Target sequence: MSDDREKMLADHRRPEGVSDETVEAVGSVSEALEWVERARGALYNFHQMMGRADLTLGEAADALRDAGHPDEADELERNVVGRNVLEGRWTFQIVEDFDDGYWTTVRDHERRIRERLMDGRRHVFEAEMKEDRRTHGRRGHEARP

Starting binder sequence: SKRNLEHLDFALELIENYIYMLYEYGGEFGPEYIPEILLESYMTEEQIEEVFALLAEANANAGDKEKLEEILEKIREIFEEAKEANQ

Backbone model:
Amino acid sequence: MSDDREKMLADHRRPEGVSDETVEAVGSVSEALEWVERARGALYNFHQMMGRADLTLGEAADALRDAGHPDEADELERNVVGRNVLEGRWTFQIVEDFDDGYWTTVRDHERRIRERLMDGRRHVFEAEMKEDRRTHGRRGHEARP
Amino acid sequence: SKRNLEHLDFALELIENYIYMLYEYGGEFGPEYIPEILLESYMTEEQIEEVFALLAEANANAGDKEKLEEILEKIREIFEEAKEANQ
Repeated sequence: MSDDREKMLADHRRPEGVSDETVEAVGSVSEALEWVERARGALYNFHQMMGRADLTLGEAADALRDAGHPDEADELERNVVGRNVLEGRWTFQIVEDFDDGYWTTVRDHERRIRERLMDGRRHVFEAEMKEDRRTHGRRGHEARP
Repeated sequence: SKRNLEHLDFALELIENYIYMLYEYGGEFGPEYIPEILLESYMTEEQIEEVFALLAEANANAGDKEKLEEILEKIREIFEEAKEANQ
């Protein structure tokens, strides 16, 4: 039980001789990657939602026709249903370009920096912040001037 | 701290959308695009493995609303445990 906790803490402890400035700087790179990863998730959702929107628009055109509005149905079918979201590209191509280019690049550089400067240890800055906050957030917090 | 909780909440939003899309479209992608890095500050490796095992199970049961709802509930429980452990 305590051995597992000690291993977890050791996996996030700064390597010997690493400065505060380095821990903070590497932590900033990892934080930037977290935002890139969050954006990547949103990009996948965007692609999936645009696919659903297109299917729903096709159904809406059918419903407009059935309700006696064939001109509006025709307009949707001609101009909107099946239309590329961006000129010349399907949204899955946007995802592929992002993954193959920007995402892979940032991810690989973050890993490389972390390997070089932190022995590949993850979340060192965050773990140290959590431990510092735990120490300050105990009963002594209300005694602060 | 507060920033970290927002990443966890956002990851759950992505998962909820993923499972909904499995129901609607039958799955275009596997769950690997769900960003594990957003979970790493909150969950043990075992919890993360369980979340992704549940996501893989969801992918295998695309179109089965009852099964997908059961799986999402289990994932939500793991997320609640993680949030409580980090408050």

The target was a DUF222 domain-containing protein, and the binder an 87-residue miniprotein. The site was mostly helical, running along the target from Ser30 to Leu55 and taking in Val95 and a stretch from Arg122 to Lys130. All structures and outcomes here were computed, and none was measured. The starting design, which had no reliable pose on the target, served as the first running best. Every edit was made in the binder.

Variant 1 combined Asn17 to Tyr, in the first helix, with Pro35 to Leu, in the loop after it. Together they were predicted to weaken binding. Neither this variant nor the start had a dependable pose, so contacts could not explain the result.

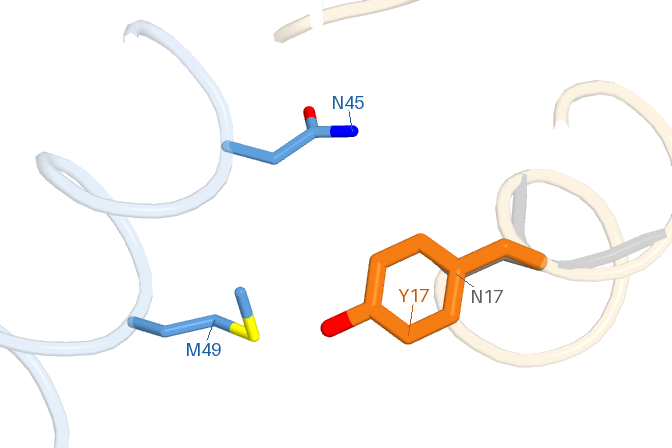
Asn17 to Tyr near target Asn45 and Met49, with the old binder laid onto the new pose; old side chains are gray, new ones orange and target residues blue. These views use one predicted model apiece and draw its polar contacts as dashes; the text counts only contacts that most of the models share.

Variant 2, Ala11 to Ile in the first helix with Ile37 to Gly in the second, was likely detrimental to binding. Glycine tends to destabilize helices, but with placement still uncertain, that was only a possible cause.

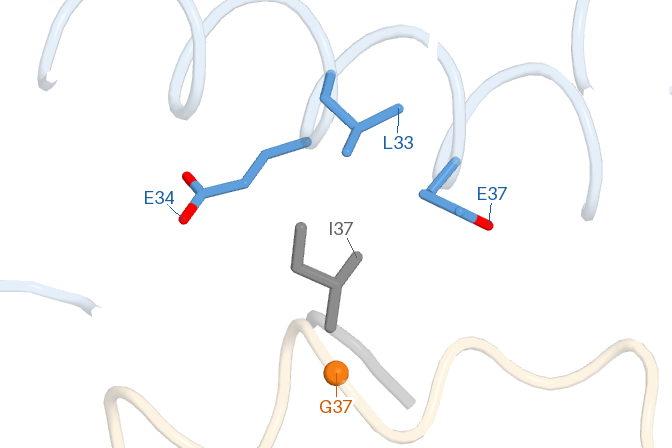
Ile37 to Gly beside target Leu33, Glu34 and Glu37.

Variant 3 introduced Glu6 to Tyr in the first helix and Tyr33 to His in the loop, and the modelled interaction weakened. An aromatic ring replaced a charge and a large ring became smaller, but there was no trustworthy interface in which to judge either edit.

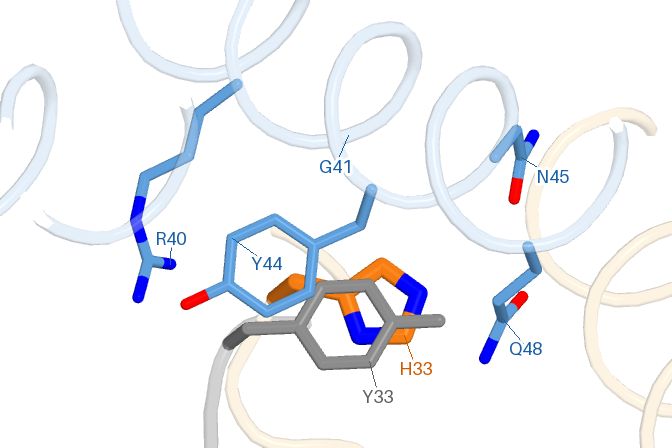
Tyr33 to His with target Tyr44, Asn45 and Gln48.

With variant 4, Tyr33 to Gln and, in the third helix, Glu45 to Asp, predicted binding suffered. The pose remained unresolved, leaving the cause open.

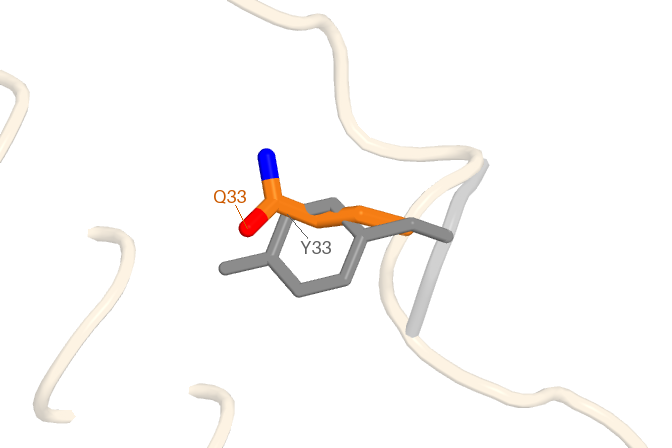
Tyr33 to Gln, with the old binder laid onto the new pose and no target residue near enough to draw.

Variant 5, Phe10 to Ala with Asn17 to Leu, was expected to lose affinity. The edits stripped a ring and an amide from the first helix, and again no reliable pose emerged. The start remained the running best.

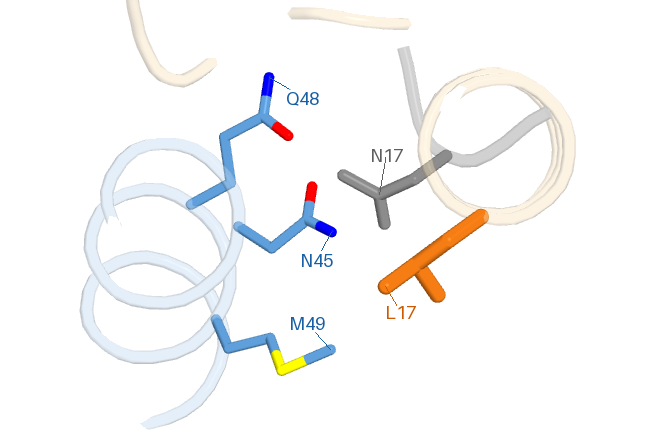
Asn17 to Leu near target Asn45, Gln48 and Met49.

Variant 6 made the single edit Ile37 to Met, which strengthened predicted binding. The binder now had a credible pose, with its Met37 resting against the target's Ser30, Leu33, Glu34 and Glu37. Isoleucine branches close to the backbone, whereas methionine is long and flexible, and so may have fitted better along this helical surface. This variant became the running best.

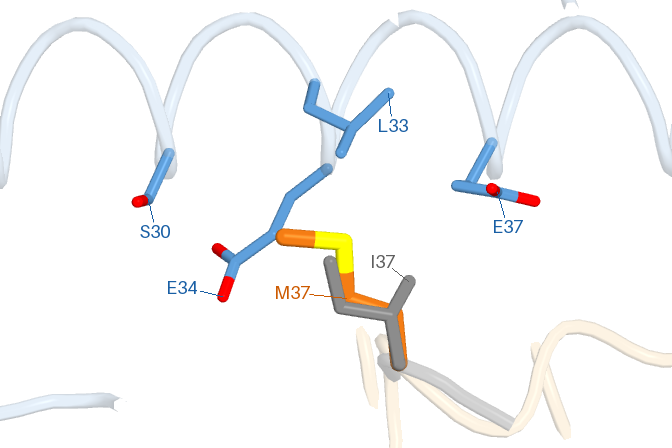
Ile37 to Met against target Ser30, Leu33, Glu34 and Glu37.

Variant 7, Tyr25 to Leu with Tyr33 to Ser, was likely very detrimental to binding. At the end of the binder's first helix, Tyr25 had lain against target Arg52 and Leu55. In its loop, Tyr33 had packed against target Tyr44 and hydrogen-bonded to Gln48. Without these rings the pose became uncertain, suggesting that at least one helped anchor the binder.

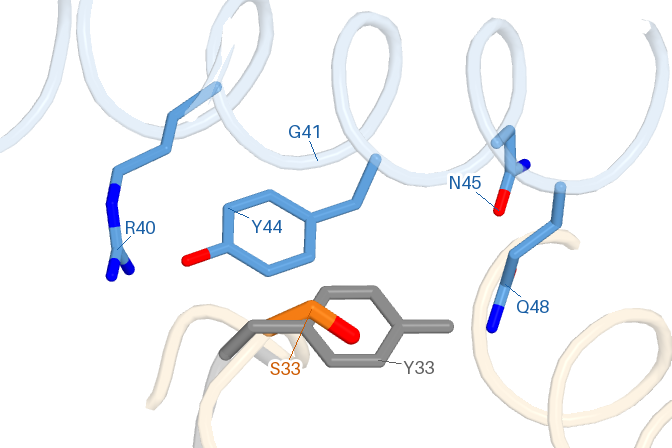
Tyr33 to Ser near target Tyr44 and Gln48, with the variant laid onto the earlier design's pose.

Once variant 8 introduced Phe10 to Tyr and Phe29 to Tyr, the computed interaction strengthened. Binder Phe10 had packed against target Arg38 and Ala42; the tyrosine still leaned on Arg38 and hydrogen-bonded to the backbone of both. In the binder's loop, Tyr29 kept the old packing on target Tyr44, His47 and Gln48 and added a hydrogen bond to His47.

Elsewhere, the backbone of binder Glu6 gained a hydrogen bond to target Arg38, while binder Asn17 lost one to target Gln48. The added hydroxyls plausibly helped by reaching polar partners while the rings stayed packed, though their shares could not be separated. Both edits were carried forward.

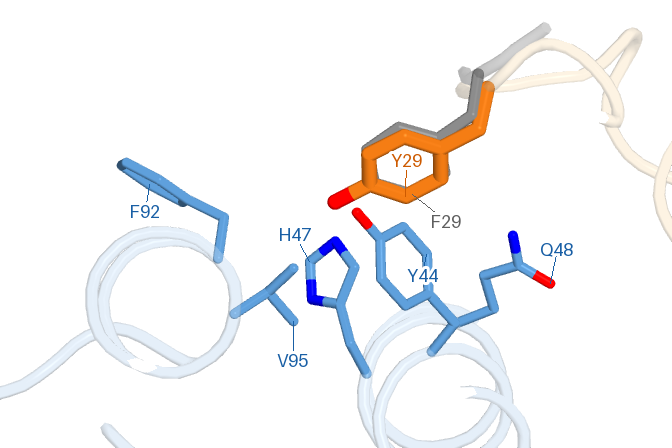
Phe29 to Tyr among target Tyr44, His47, Gln48, Phe92 and Val95.

Variant 9, Leu38 to Tyr alone, was predicted to lose a great deal of affinity. From the binder's second helix, the leucine had packed against target Glu34 and Arg38. With tyrosine there, no dependable pose remained, perhaps because the larger, rigid ring did not fit between the helices.

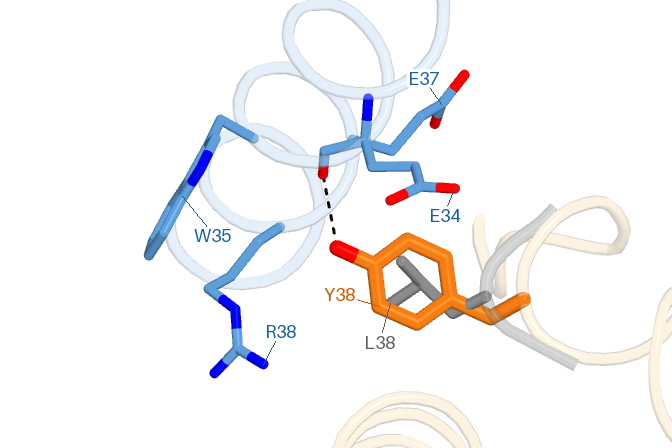
Leu38 to Tyr beside target Glu34, Trp35, Glu37 and Arg38.

In variant 10, Tyr10 to Lys weakened predicted binding. The lysine still packed against target Arg38, but the hydrogen bonds to the backbone of Arg38 and Ala42 were gone. Binder Glu6 also lost its bond to target Arg38, and binder Asn17 its bond to target Asn45. New contacts from binder Tyr33 to target Gly41 and Asn45 apparently did not compensate. A positive charge beside an arginine may have added to the cost.

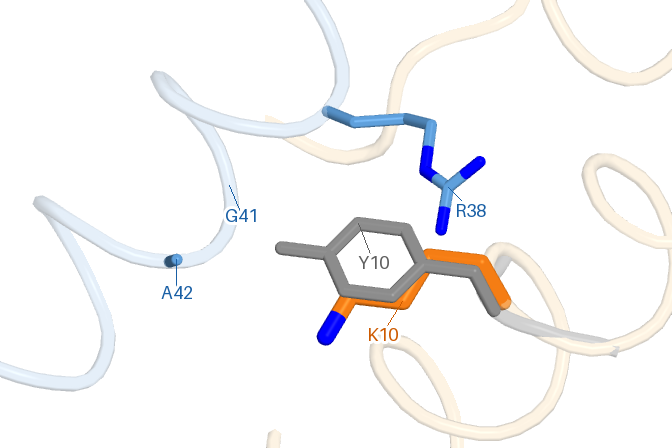
Tyr10 to Lys with target Arg38, Gly41 and Ala42.

Variant 11, Tyr10 to Leu, was likely highly detrimental to binding. Leucine could not form the tyrosine's hydrogen bonds to the target backbone, and the binder no longer had a reliable placement. Since an uncharged replacement fared worse than lysine, charge alone could not explain this position. Reach and a polar tip seemed to matter, with tyrosine supplying both on a flat ring.

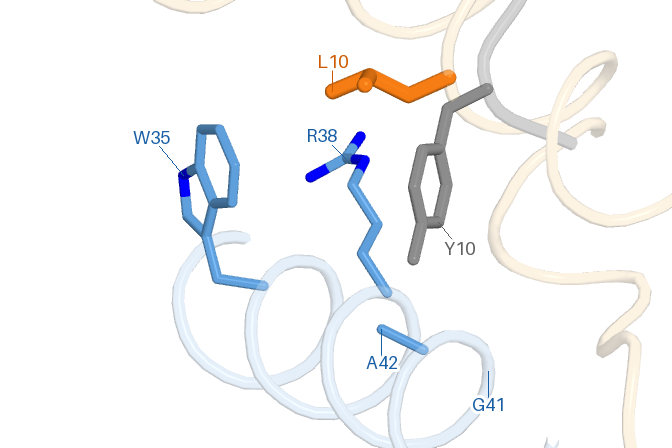
Tyr10 to Leu with target Trp35, Arg38, Gly41 and Ala42.

When variant 12 brought Asn4 to Leu and Met21 to Phe into the first helix, the modelled interaction strengthened greatly. Binder Asn4 had made no lasting contact, whereas the leucine packed against target Glu126. Binder Met21 had touched target Gln48 and Met49, and the phenylalanine extended that patch to Asn45. Binder Arg3 also gained salt bridges to target Glu34 and Glu126.

These gains seemed to outweigh the loss of binder Asn17's hydrogen bond to target Asn45 and binder Tyr25's contact with target Leu55. Even polar side chains offer carbon stems to pack against, which may be why hydrophobic residues suited these spots. Neither edit could be credited alone, and both entered the running best.

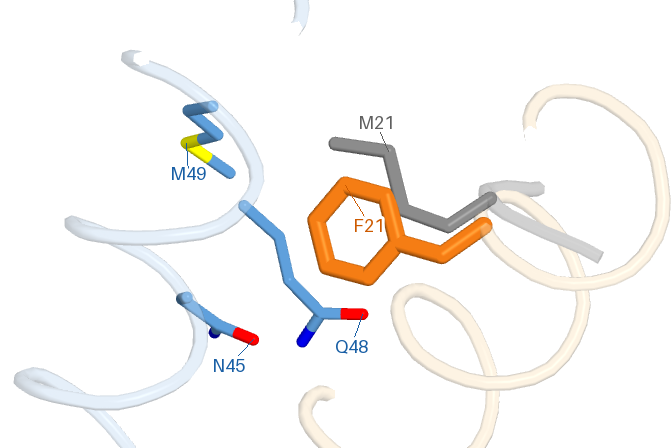
Met21 to Phe against target Asn45, Gln48 and Met49.

With variant 13, Phe21 to Leu and Pro35 to Ile, predicted binding suffered severely. The binder gave up the ring covering target Asn45, Gln48 and Met49, along with the proline that had touched target Glu37, and its pose became unreliable. Reduced packing, a looser loop or both could have been responsible.

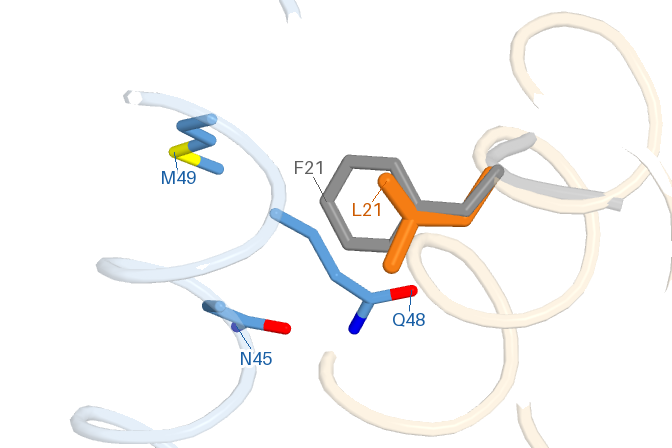
Phe21 to Leu near target Asn45, Gln48 and Met49, with the variant laid onto the earlier design's pose.

Variant 14, His7 to Phe with Asn17 to Tyr, was expected to lose much affinity. In the binder's first helix, His7 had hydrogen-bonded to target Glu34 and Arg38 while packing against them and Trp35. Phenylalanine, which lacks the ring nitrogens, kept only the packing on Arg38, and binder Glu6 lost its backbone bond to that arginine. Binder Tyr17 packed against target Asn45 and Met49, which the asparagine had only grazed, but more contact there did not rescue the pair.

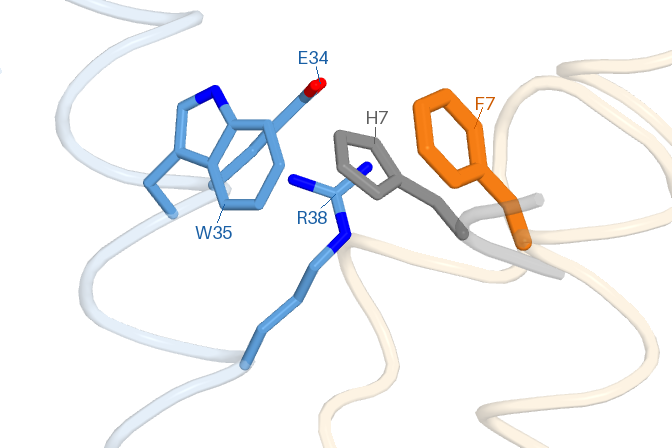
His7 to Phe beside target Glu34, Trp35 and Arg38.

Variant 15 paired Glu6 to Trp with Tyr20 to Gln, both in the first helix, and sharply weakened predicted binding. The tryptophan packed against target Arg38 in place of the earlier backbone hydrogen bond. Binder Gln20 only brushed target Arg52, where the tyrosine had made no consistent contact.

Binder Ser41 gained a hydrogen bond to target His123, but binder Arg3, His7 and Tyr10 lost contacts with target Glu31, Trp35 and Ala42, respectively. The bulky tryptophan may have nudged this end of the helix out of position.

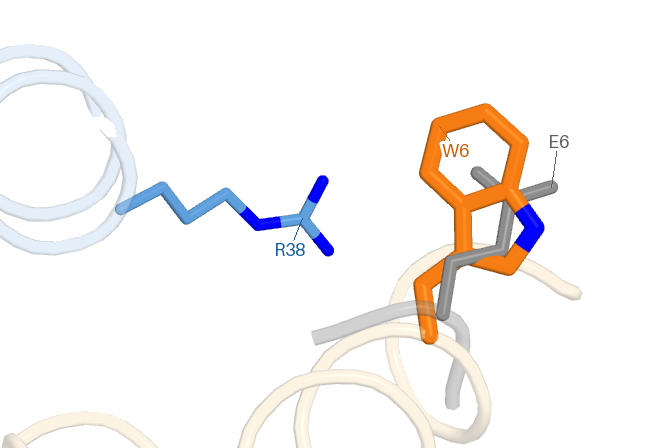
Glu6 to Trp next to target Arg38.

Variant 16, His7 to Thr with Tyr29 to Phe, was likely detrimental to binding. The threonine kept a hydrogen bond to target Arg38 but lost the bond to Glu34 and the histidine's packing. Binder Phe29 packed as the tyrosine had, without the hydrogen bond to target His47. Binder Asn17 regained its bond to target Asn45, while binder Glu6 lost its bond to target Arg38. Each edit removed a polar contact, so either could have contributed.

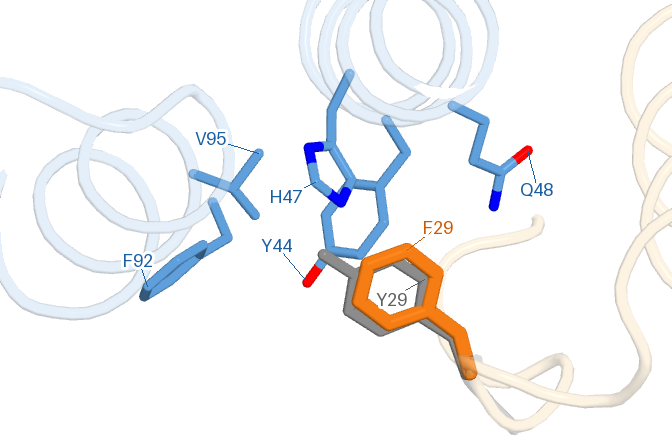
Tyr29 to Phe among target Tyr44, His47, Gln48, Phe92 and Val95.

Once variant 17 introduced His7 to Phe and Glu24 to Lys, the computed interaction weakened markedly. Binder Glu24 had formed a salt bridge with target Arg52, which lysine would tend to repel, and the histidine's hydrogen bonds were again sacrificed. No convincing pose survived. Every replacement of binder His7 had now accompanied a predicted loss, although always alongside another edit.

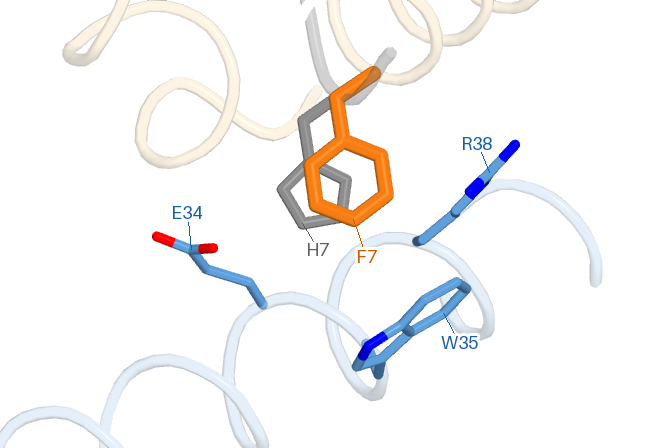
His7 to Phe with target Glu34, Trp35 and Arg38.

With variant 18, Asn17 to Gln and Ser41 to Met, predicted binding improved. Binder Asn17 had barely reached target Asn45 and Met49, while glutamine, one carbon longer, packed against Met49. In the binder's second helix, Ser41 had only skimmed target His123 and Lys130, while methionine settled against His123 and Glu126. Longer, flexible side chains may have closed small gaps, though neither edit was tested alone. Both joined the running best.

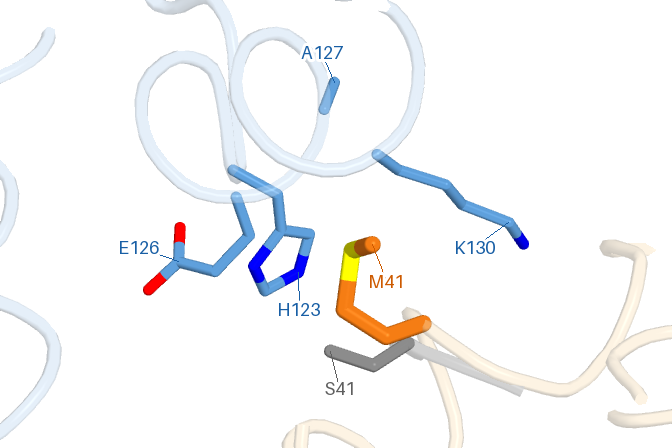
Ser41 to Met with target His123, Glu126, Ala127 and Lys130.

Variant 19, Glu28 to Tyr with Met37 to Ser, was predicted to lose a large amount of affinity. In the binder's loop, Glu28 had packed against and hydrogen-bonded to target His47, but the tyrosine found no stable partner. Binder Ser37 gave up the methionine's packing on target Ser30, Leu33 and Glu34, making only faint contact with Glu37 and His123. Binder Phe21 also slipped off target Asn45. Serine was probably too short here, though either edit could have caused the decline.

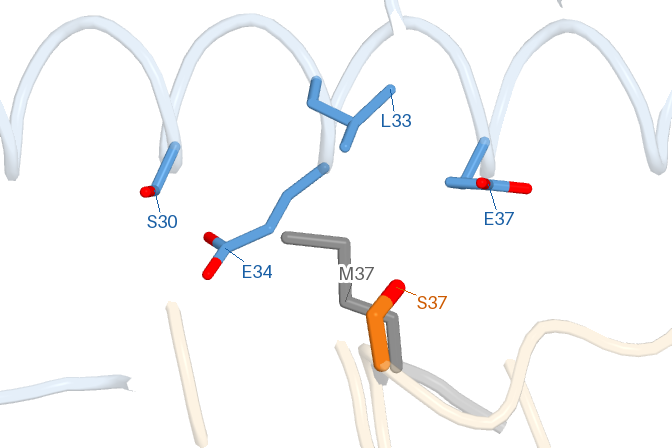
Met37 to Ser near target Ser30, Leu33, Glu34 and Glu37.

The overall best was variant 18, which carried Asn4 to Leu, Phe10 to Tyr, Asn17 to Gln, Met21 to Phe, Phe29 to Tyr, Ile37 to Met and Ser41 to Met. It had a confidently modelled interface and was predicted to bind far better than the start.

Final binder sequence: SKRLLEHLDYALELIEQYIYFLYEYGGEYGPEYIPEMLLEMYMTEEQIEEVFALLAEANANAGDKEKLEEILEKIREIFEEAKEANQ

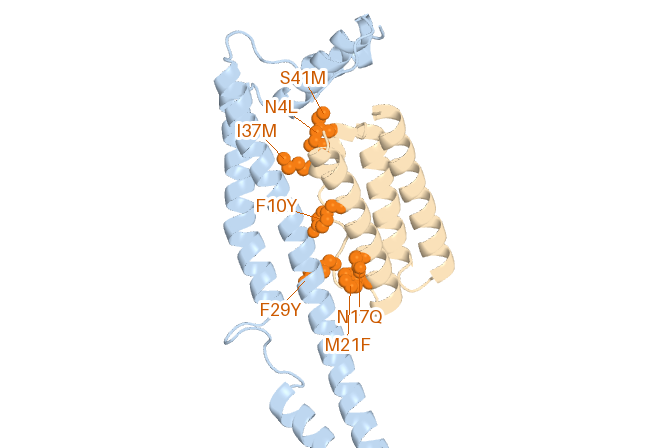
The whole final complex, with the target pale blue, the binder pale orange and side chains that differ from the start as orange spheres.

For this target, the predictions favored a binder whose first helix combined packing with well-placed polar groups. Around target Glu34 and Arg38, that meant the hydrogen-bonding rings of binder His7 and Tyr10. Binder Arg3 supplied a positive charge for target Glu31, Glu34 and Glu126, with binder Leu4 packing alongside. Farther along, binder Gln17 and the aromatic Phe21 covered target Met49, binder Tyr25 met target Arg52, and binder Glu28, Tyr29 and Tyr33 offered packing and hydrogen bonds around target Tyr44, His47 and Gln48.

On the binder's second helix, the predictions favored flexible methionines at 37 and 41, leucine at 38, and the acidic Glu40 facing target Arg122 and His123. The clearest things to avoid, each tested alone, were lysine or leucine at binder position 10 and tyrosine at 38. Paired edits argued more tentatively against replacing binder His7, adding bulk at 6, placing a positive charge at 24, swapping the acid at 28 for a ring, or shrinking the side chains at 21, 25, 33 and 37.